Tuning a minibinder against a NadR/Ttd14 AAA domain

The target is a NadR/Ttd14 AAA domain-containing protein from a marine sediment metagenome, or possibly one domain of it: MKQLTVNILGGRGVGKTTVAMHAVAELRWLGIPTALNRGIAKFWGEEPAIVSMRVYDGRAWTPHALAELCLDTLTFLVRRRKDYVYPPGIHPDLARQWNDFDEELENMMREGRVRYKSLPGVRASVPYIVKRICEGVGYDR

The starting design is a helical minibinder of 84 residues: MSEEQIARIKKLLEELAKSGNPELAKELAKAIKEFISSEPNTPESEIIQENVLDVLSFMIEAGSFEKEFIDELIDLLEELVKFQ

Computed backbone of the complex, before any changes:
Amino acid sequence: MKQLTVNILGGRGVGKTTVAMHAVAELRWLGIPTALNRGIAKFWGEEPAIVSMRVYDGRAWTPHALAELCLDTLTFLVRRRKDYVYPPGIHPDLARQWNDFDEELENMMREGRVRYKSLPGVRASVPYIVKRICEGVGYDR
Amino acid sequence: MSEEQIARIKKLLEELAKSGNPELAKELAKAIKEFISSEPNTPESEIIQENVLDVLSFMIEAGSFEKEFIDELIDLLEELVKFQ
Repeated sequence: MKQLTVNILGGRGVGKTTVAMHAVAELRWLGIPTALNRGIAKFWGEEPAIVSMRVYDGRAWTPHALAELCLDTLTFLVRRRKDYVYPPGIHPDLARQWNDFDEELENMMREGRVRYKSLPGVRASVPYIVKRICEGVGYDR
Repeated sequence: MSEEQIARIKKLLEELAKSGNPELAKELAKAIKEFISSEPNTPESEIIQENVLDVLSFMIEAGSFEKEFIDELIDLLEELVKFQ
């Protein structure tokens, strides 16, 4: 199998961490060594991992920095659903900040010409992520 | 007529979600590929087009037509129209 770096990008609360953690569990059950970085830790993973997954949850980047982050990687963008329900009691200013970042991230990815695969933050996205990763590492027959 | 093509694709997606009929999946794939072929291909639209085809191929291969993926596919198609 060949090594693969995977980026899971998306705004706050879209479900990107949840789908990433489930994808790691599925990959490990398949016997694919997988490391995960979840935003509050930099890179952990001194182990020889075939898949190195990174979850980024919304600090502003420049288009250039984002393009460098995603160069030669498999990148997923987890988009906020149209029917997304914000946490009860969320301040309207914070909800607005989350929406503004969604647009900012997508604009930066467009400006940086970042190649990515788009998906919703739902359970059904886990098989999609796993399938694309398996293809990328040359897993299976 | 991009609006007419999108309306047809949305109708096919709704029917496919209800029935799971594989004949509708074939018709949907044909309609989406015809729509993409009829539109100019720009660097911006190319990424969106690839995503439309990737989501579609996954849904067909998995036999899974969940509402959330249907909504994502519709959102991508509507974005593609904006770059026409």

The site on the target includes a strand from Lys117 to Leu119, a loop carrying Pro120 and Val122, and a helix presenting Ala124, Pro127 and Tyr128. Positively charged side chains are plentiful, among them Arg79, Arg81, Lys82, Lys131 and Arg132.

Every structure here is computed, and each mutation's effect is inferred from the predicted interface rather than measured. Each variant is made from, and compared with, the best design so far, called the parent. The first parent is the starting design, which cannot be placed on the target with confidence.

The predicted change in binding for p.Val55Leu is an increase. The binder now takes a definite position, with Leu55, in its third helix, resting against the target's Tyr128. Leucine reaches farther than valine and is more comfortable in a helix, and either property may help. This variant becomes the parent.

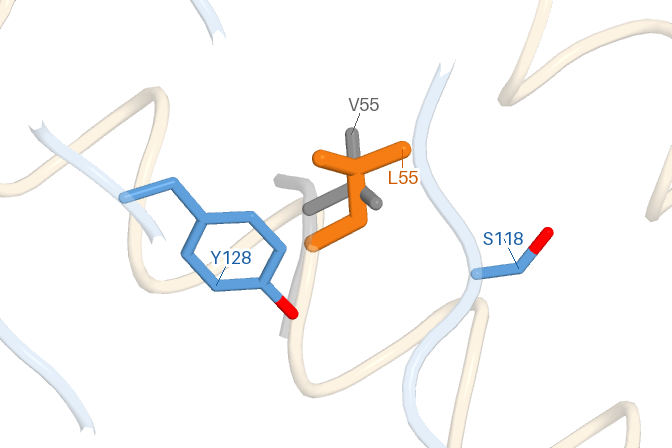
The p.Val55Leu site near target Ser118 and Tyr128, with the old side chain in gray, the new one in orange and target residues in blue. Each close-up shows one of several predicted models, with close polar atoms joined by dashes; the text goes by what most predictions agree on, which may be fewer bonds.

If p.Phe58Leu/p.Glu61Leu/p.Glu68Leu is introduced, binding is predicted to weaken greatly. In the parent's third helix, Phe58 lies against target Pro127, Tyr128 and Lys131, and Glu61 forms a salt bridge with that lysine. Glu68, in the fourth helix, forms one with target Arg81. The variant has no reliable placement. Leucine supplies neither a ring nor a charge, though the cost of each loss cannot be separated. The parent stays.

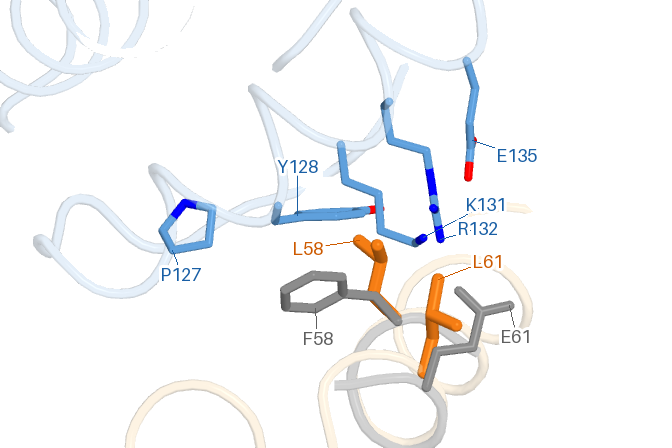
The p.Phe58Leu/p.Glu61Leu mutations laid onto the parent's pose, beside target Pro127, Tyr128, Lys131, Arg132 and Glu135.

With p.Ile47Trp in place, predicted binding falls steeply. Ile47, in the binder's third helix, touches target Arg113 and Tyr116, and with tryptophan there the complex becomes uncertain. The bulky indole probably does not fit against this target loop, and the mutation is dropped.

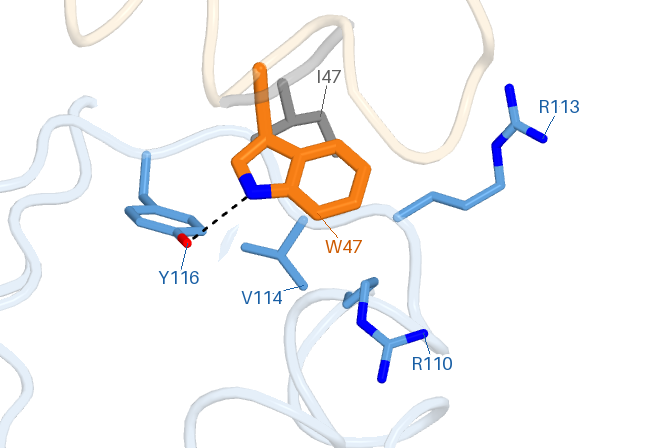
The p.Ile47Trp site with target Arg110, Arg113, Val114 and Tyr116.

A quick look at p.Glu68Gln suggests that it hurts predicted binding. Glutamine keeps the contact with target Val122 and adds Pro120, but gives up the salt bridge to Arg81. Elsewhere, binder Leu55 leaves target Tyr128. Since glutamine is about the size of glutamate, the missing charge is the likely cause. Glu68 is retained.

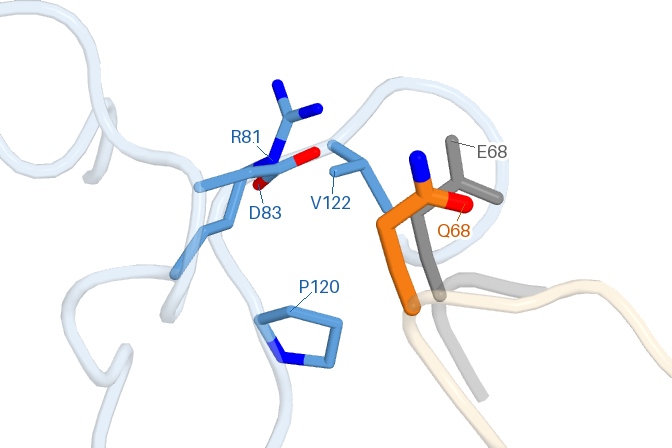
The p.Glu68Gln site with target Arg81, Asp83, Pro120 and Val122.

For p.Asp54Asn/p.Asp75Gly, the computed change in binding is a large decrease. Asp54, in the binder's third helix, forms salt bridges with target Lys117 and Arg132 and a hydrogen bond with Tyr128. Asp75, in the fourth, pairs with target Lys82. The variant finds no convincing position, perhaps because both charges are gone, perhaps also because glycine loosens a helix. Neither mutation is kept.

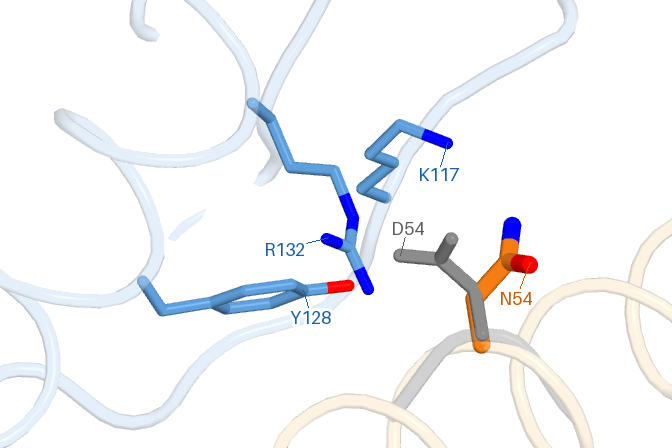
The p.Asp54Asn mutation laid onto the parent's pose, beside target Lys117, Tyr128 and Arg132.

If the binder receives p.Ala62Glu/p.Phe69Leu, binding is expected to improve greatly. Ala62, in the third helix, has no lasting contact, whereas Glu62 forms a salt bridge with target Lys131. In the fourth helix, Leu69 keeps phenylalanine's contacts with target Pro120 and Ala124 and lets go of Ser125. The added charge, a trimmer fit or both could explain the gain. Both mutations are carried forward.

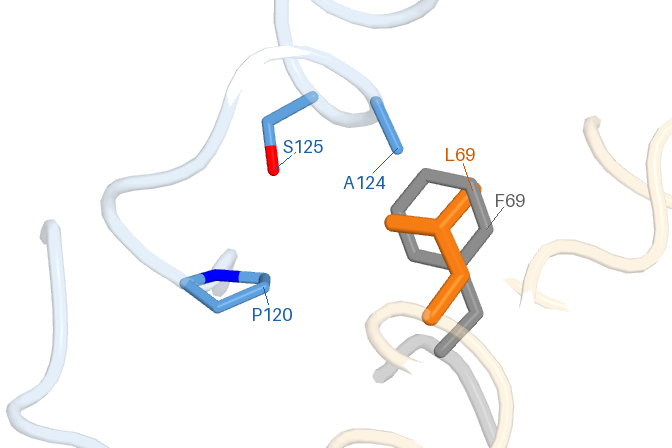
The p.Phe69Leu site with target Pro120, Ala124 and Ser125.

With p.Leu55Phe in place, modelled binding falls. Phenylalanine still touches target Tyr128, but binder Asp54 stops packing against that tyrosine, and binder Glu61 and Glu68 lose some packing too. The larger ring may disturb a fit that leucine allows, so Leu55 stays.

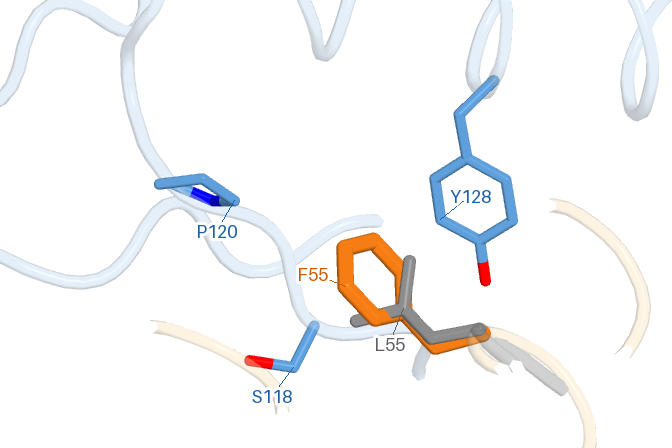
The p.Leu55Phe site with target Ser118, Pro120 and Tyr128.

On a quick pass, p.Glu72His seems to help predicted binding. Glu72, in the binder's fourth helix, lies against target Arg79, Leu119 and Pro120, with a salt bridge to the arginine and a hydrogen bond to Ser118. Histidine loses only the salt bridge and adds hydrogen bonds to the backbone of Ser118 and Leu119. Binder Asn51 also gains hydrogen bonds to target Tyr116 and Ser118. Satisfying the strand's polar groups appears to be worth more than the charge pair, and this variant becomes the parent.

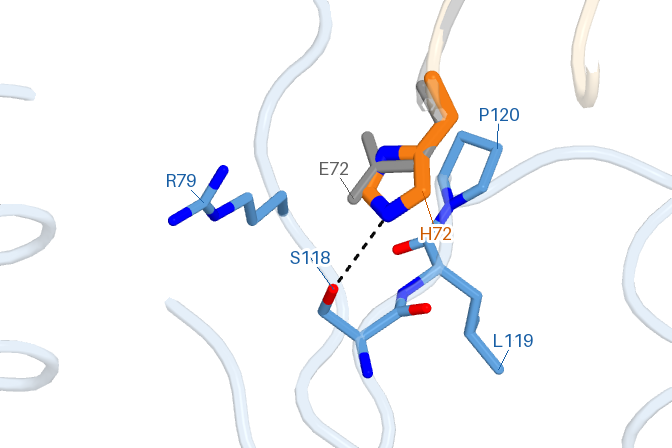
The p.Glu72His site with target Arg79, Ser118, Leu119 and Pro120.

The predicted change in binding for p.Ser64Phe is essentially none. Ser64 sits in a binder loop without a steady partner. Phenylalanine reaches target Ala124 and Pro127, while binder Glu61 stops packing against target Lys131. The gain and loss may cancel, and the parent stays.

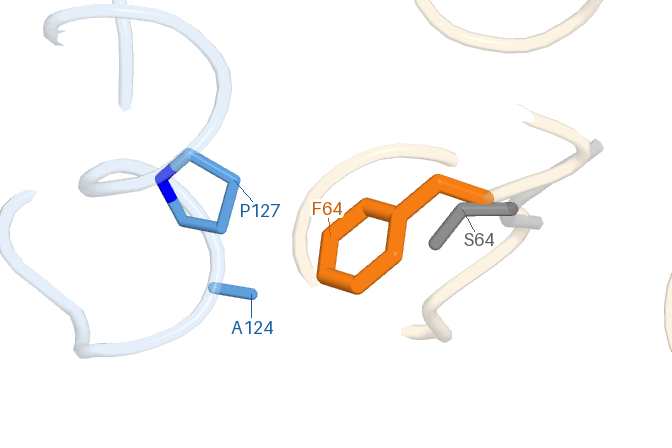
The p.Ser64Phe site with target Ala124 and Pro127.

If p.Phe58Val/p.Leu69Ile/p.Glu78Tyr is introduced, binding is predicted to weaken sharply. Val58 no longer reaches target Pro127, and Tyr78, in the fourth helix, loses glutamate's salt bridge to target Lys82. Ile69 keeps leucine's contacts and adds target Tyr128, but binder Asp54 loses its hold on that tyrosine. Any of these changes could contribute, and all three mutations are dropped.

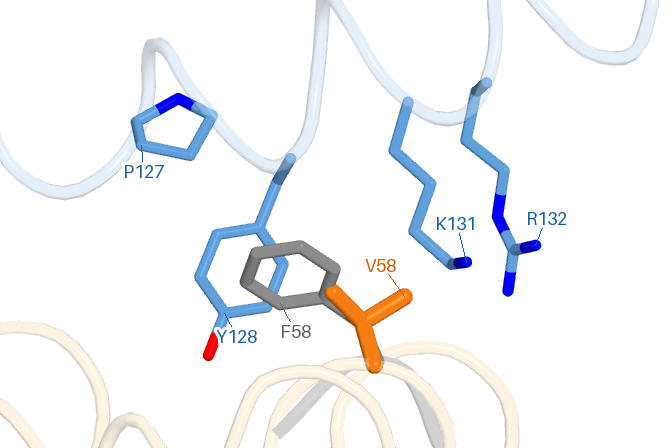
The p.Phe58Val site with target Pro127, Tyr128, Lys131 and Arg132.

With p.Ile47Met/p.His72Gly in place, computed binding falls a long way. Met47 touches target Arg115 and Tyr116, just as isoleucine does in this parent. Gly72 merely grazes target Pro120, and histidine's hydrogen bonds to the strand vanish. That makes glycine the likelier cause, though it is not tested alone. The parent is unchanged.

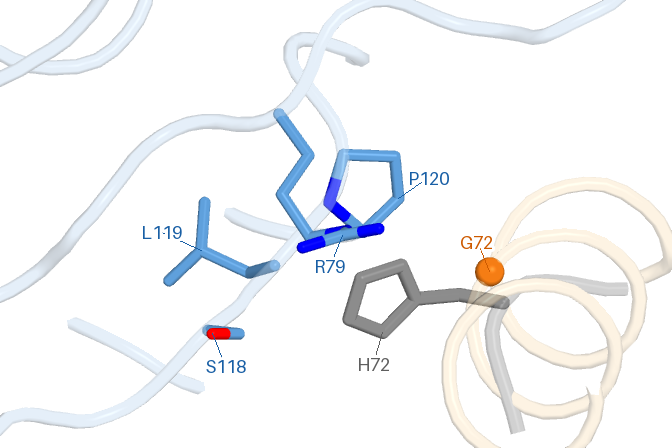
The p.His72Gly site with target Arg79, Ser118, Leu119 and Pro120.

At a glance, p.Glu68Arg seems to hurt predicted binding badly. Glu68 pairs with target Arg81 and touches Val122, while the arginine variant cannot be placed reliably. A positive charge facing Arg81 probably turns attraction into repulsion, which fits the milder loss with neutral glutamine. Glu68 stays.

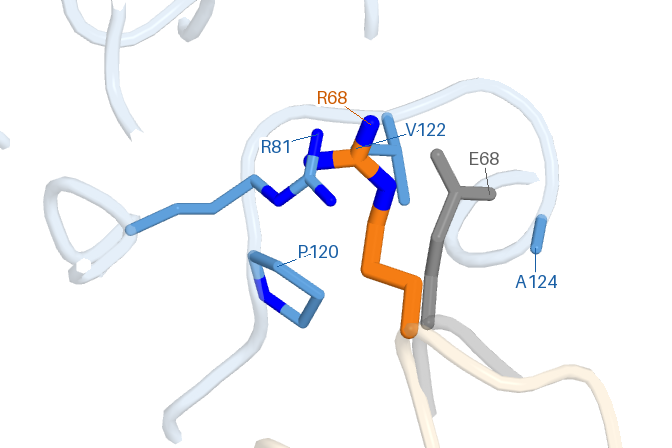
The p.Glu68Arg mutation laid onto the parent's pose, beside target Arg81, Pro120, Val122 and Ala124.

For p.Gly20Ala/p.Asn21Ser/p.Phe83Leu, the modelled change in binding is an increase. Positions 20 and 21 lie in a binder loop and position 83 in the fourth helix. None has a steady contact with the target before or after, so the contacts do not explain the gain. All three mutations pass into the new parent.

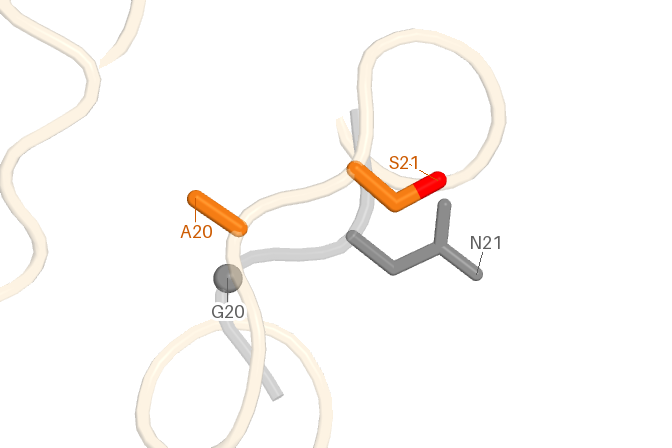
The p.Gly20Ala/p.Asn21Ser sites, with no target residue close enough to be drawn.

If p.Ile47Asn/p.Glu79Leu goes into the binder, binding is expected to weaken. Asn47 keeps isoleucine's contact with target Tyr116 and adds a hydrogen bond to its backbone. In the fourth helix, Leu79 gives up glutamate's salt bridge to target Arg79 and finds no replacement, and binder Asn51 loses a hydrogen bond to target Ser118. These losses may outweigh the new bond, and the parent stays.

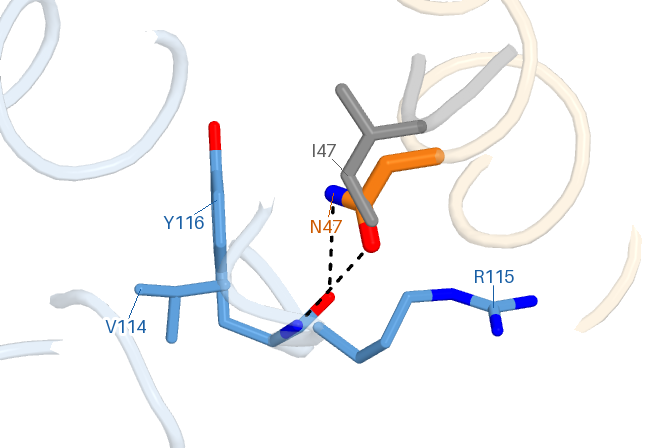
The p.Ile47Asn site with target Val114, Arg115 and Tyr116.

With p.Asp54Glu in place, predicted binding drops steeply. The charge is the same, yet the binder no longer settles on the target. Asp54 engages target Lys117, Tyr128 and Arg132 at once, and one extra methylene probably pushes the carboxylate out of that arrangement. Aspartate is retained.

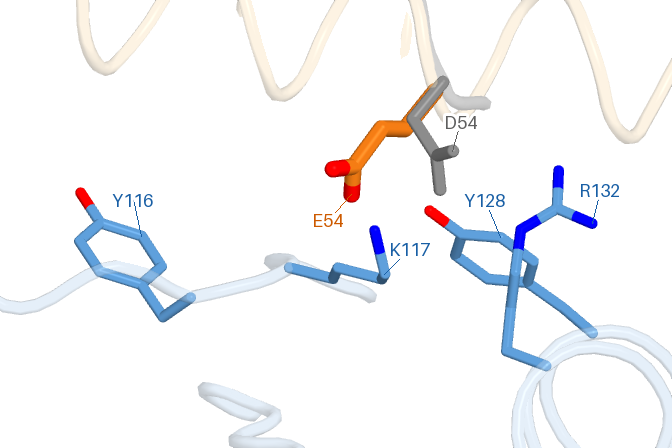
The p.Asp54Glu mutation laid onto the parent's pose, beside target Tyr116, Lys117, Tyr128 and Arg132.

A quick look at p.Glu61Trp/p.Leu69Trp/p.Glu79Gln suggests heavy damage to predicted binding. Trp69 touches more than leucine does, adding target Leu119, Ser125 and Tyr128 and a hydrogen bond to the Ala124 backbone. However, Trp61 and Gln79 forfeit the salt bridges to target Lys131 and Arg79, and binder Asp54 loses contact with target Tyr128. Lost charges, crowding or both may be responsible, and the variant is set aside.

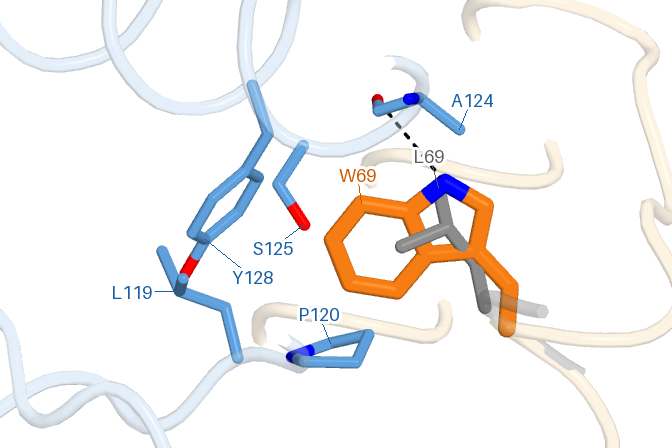
The p.Leu69Trp site with target Leu119, Pro120, Ala124, Ser125 and Tyr128.

The best design overall carries p.Gly20Ala/p.Asn21Ser/p.Val55Leu/p.Ala62Glu/p.Phe69Leu/p.Glu72His/p.Phe83Leu. It has a confidently modelled interface and is predicted to bind far better than the start. Its sequence is: MSEEQIARIKKLLEELAKSASPELAKELAKAIKEFISSEPNTPESEIIQENVLDLLSFMIEEGSFEKELIDHLIDLLEELVKLQ

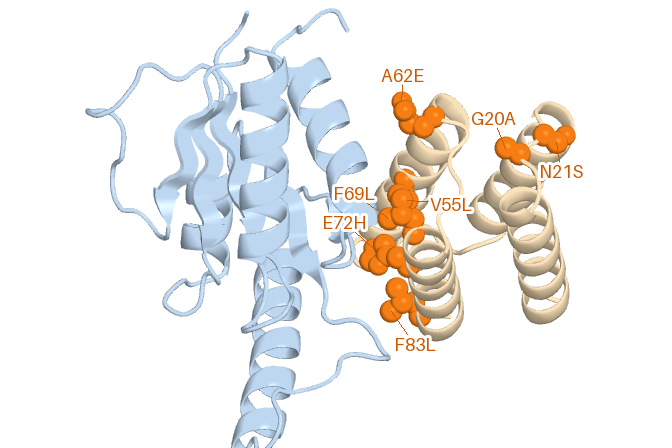
The whole final complex, with the target in pale blue, the binder in pale orange and side chains that differ from the start as orange spheres.

Against this target, the predictions favor a moderately sized hydrophobic center on the binder's third and fourth helices. Leu55 and Phe58 meet target Tyr128, Leu69 covers target Pro120 and Ala124, and Ile47 rests on target Tyr116. They also favor closely fitted polar residues, with His72 and Asn51 hydrogen-bonding to the target's backbone and a short acid, Asp54, joining target Lys117, Tyr128 and Arg132.

Around that center, the favored side chains are acidic. Binder Glu61 and Glu62 pair with target Lys131, binder Asp75 and Glu78 with target Lys82, and binder Glu79 with target Arg79, though none is tested alone. Glutamate is also preferred at position 68, even though its salt bridge to target Arg81 is absent from the final model. The predictions argue against removing or reversing these charges, lengthening Asp54, and placing large rings at positions 47 or 55. Variants that shrink Phe58 or His72, or put tryptophan at position 69, also fare poorly, although each carries other mutations too.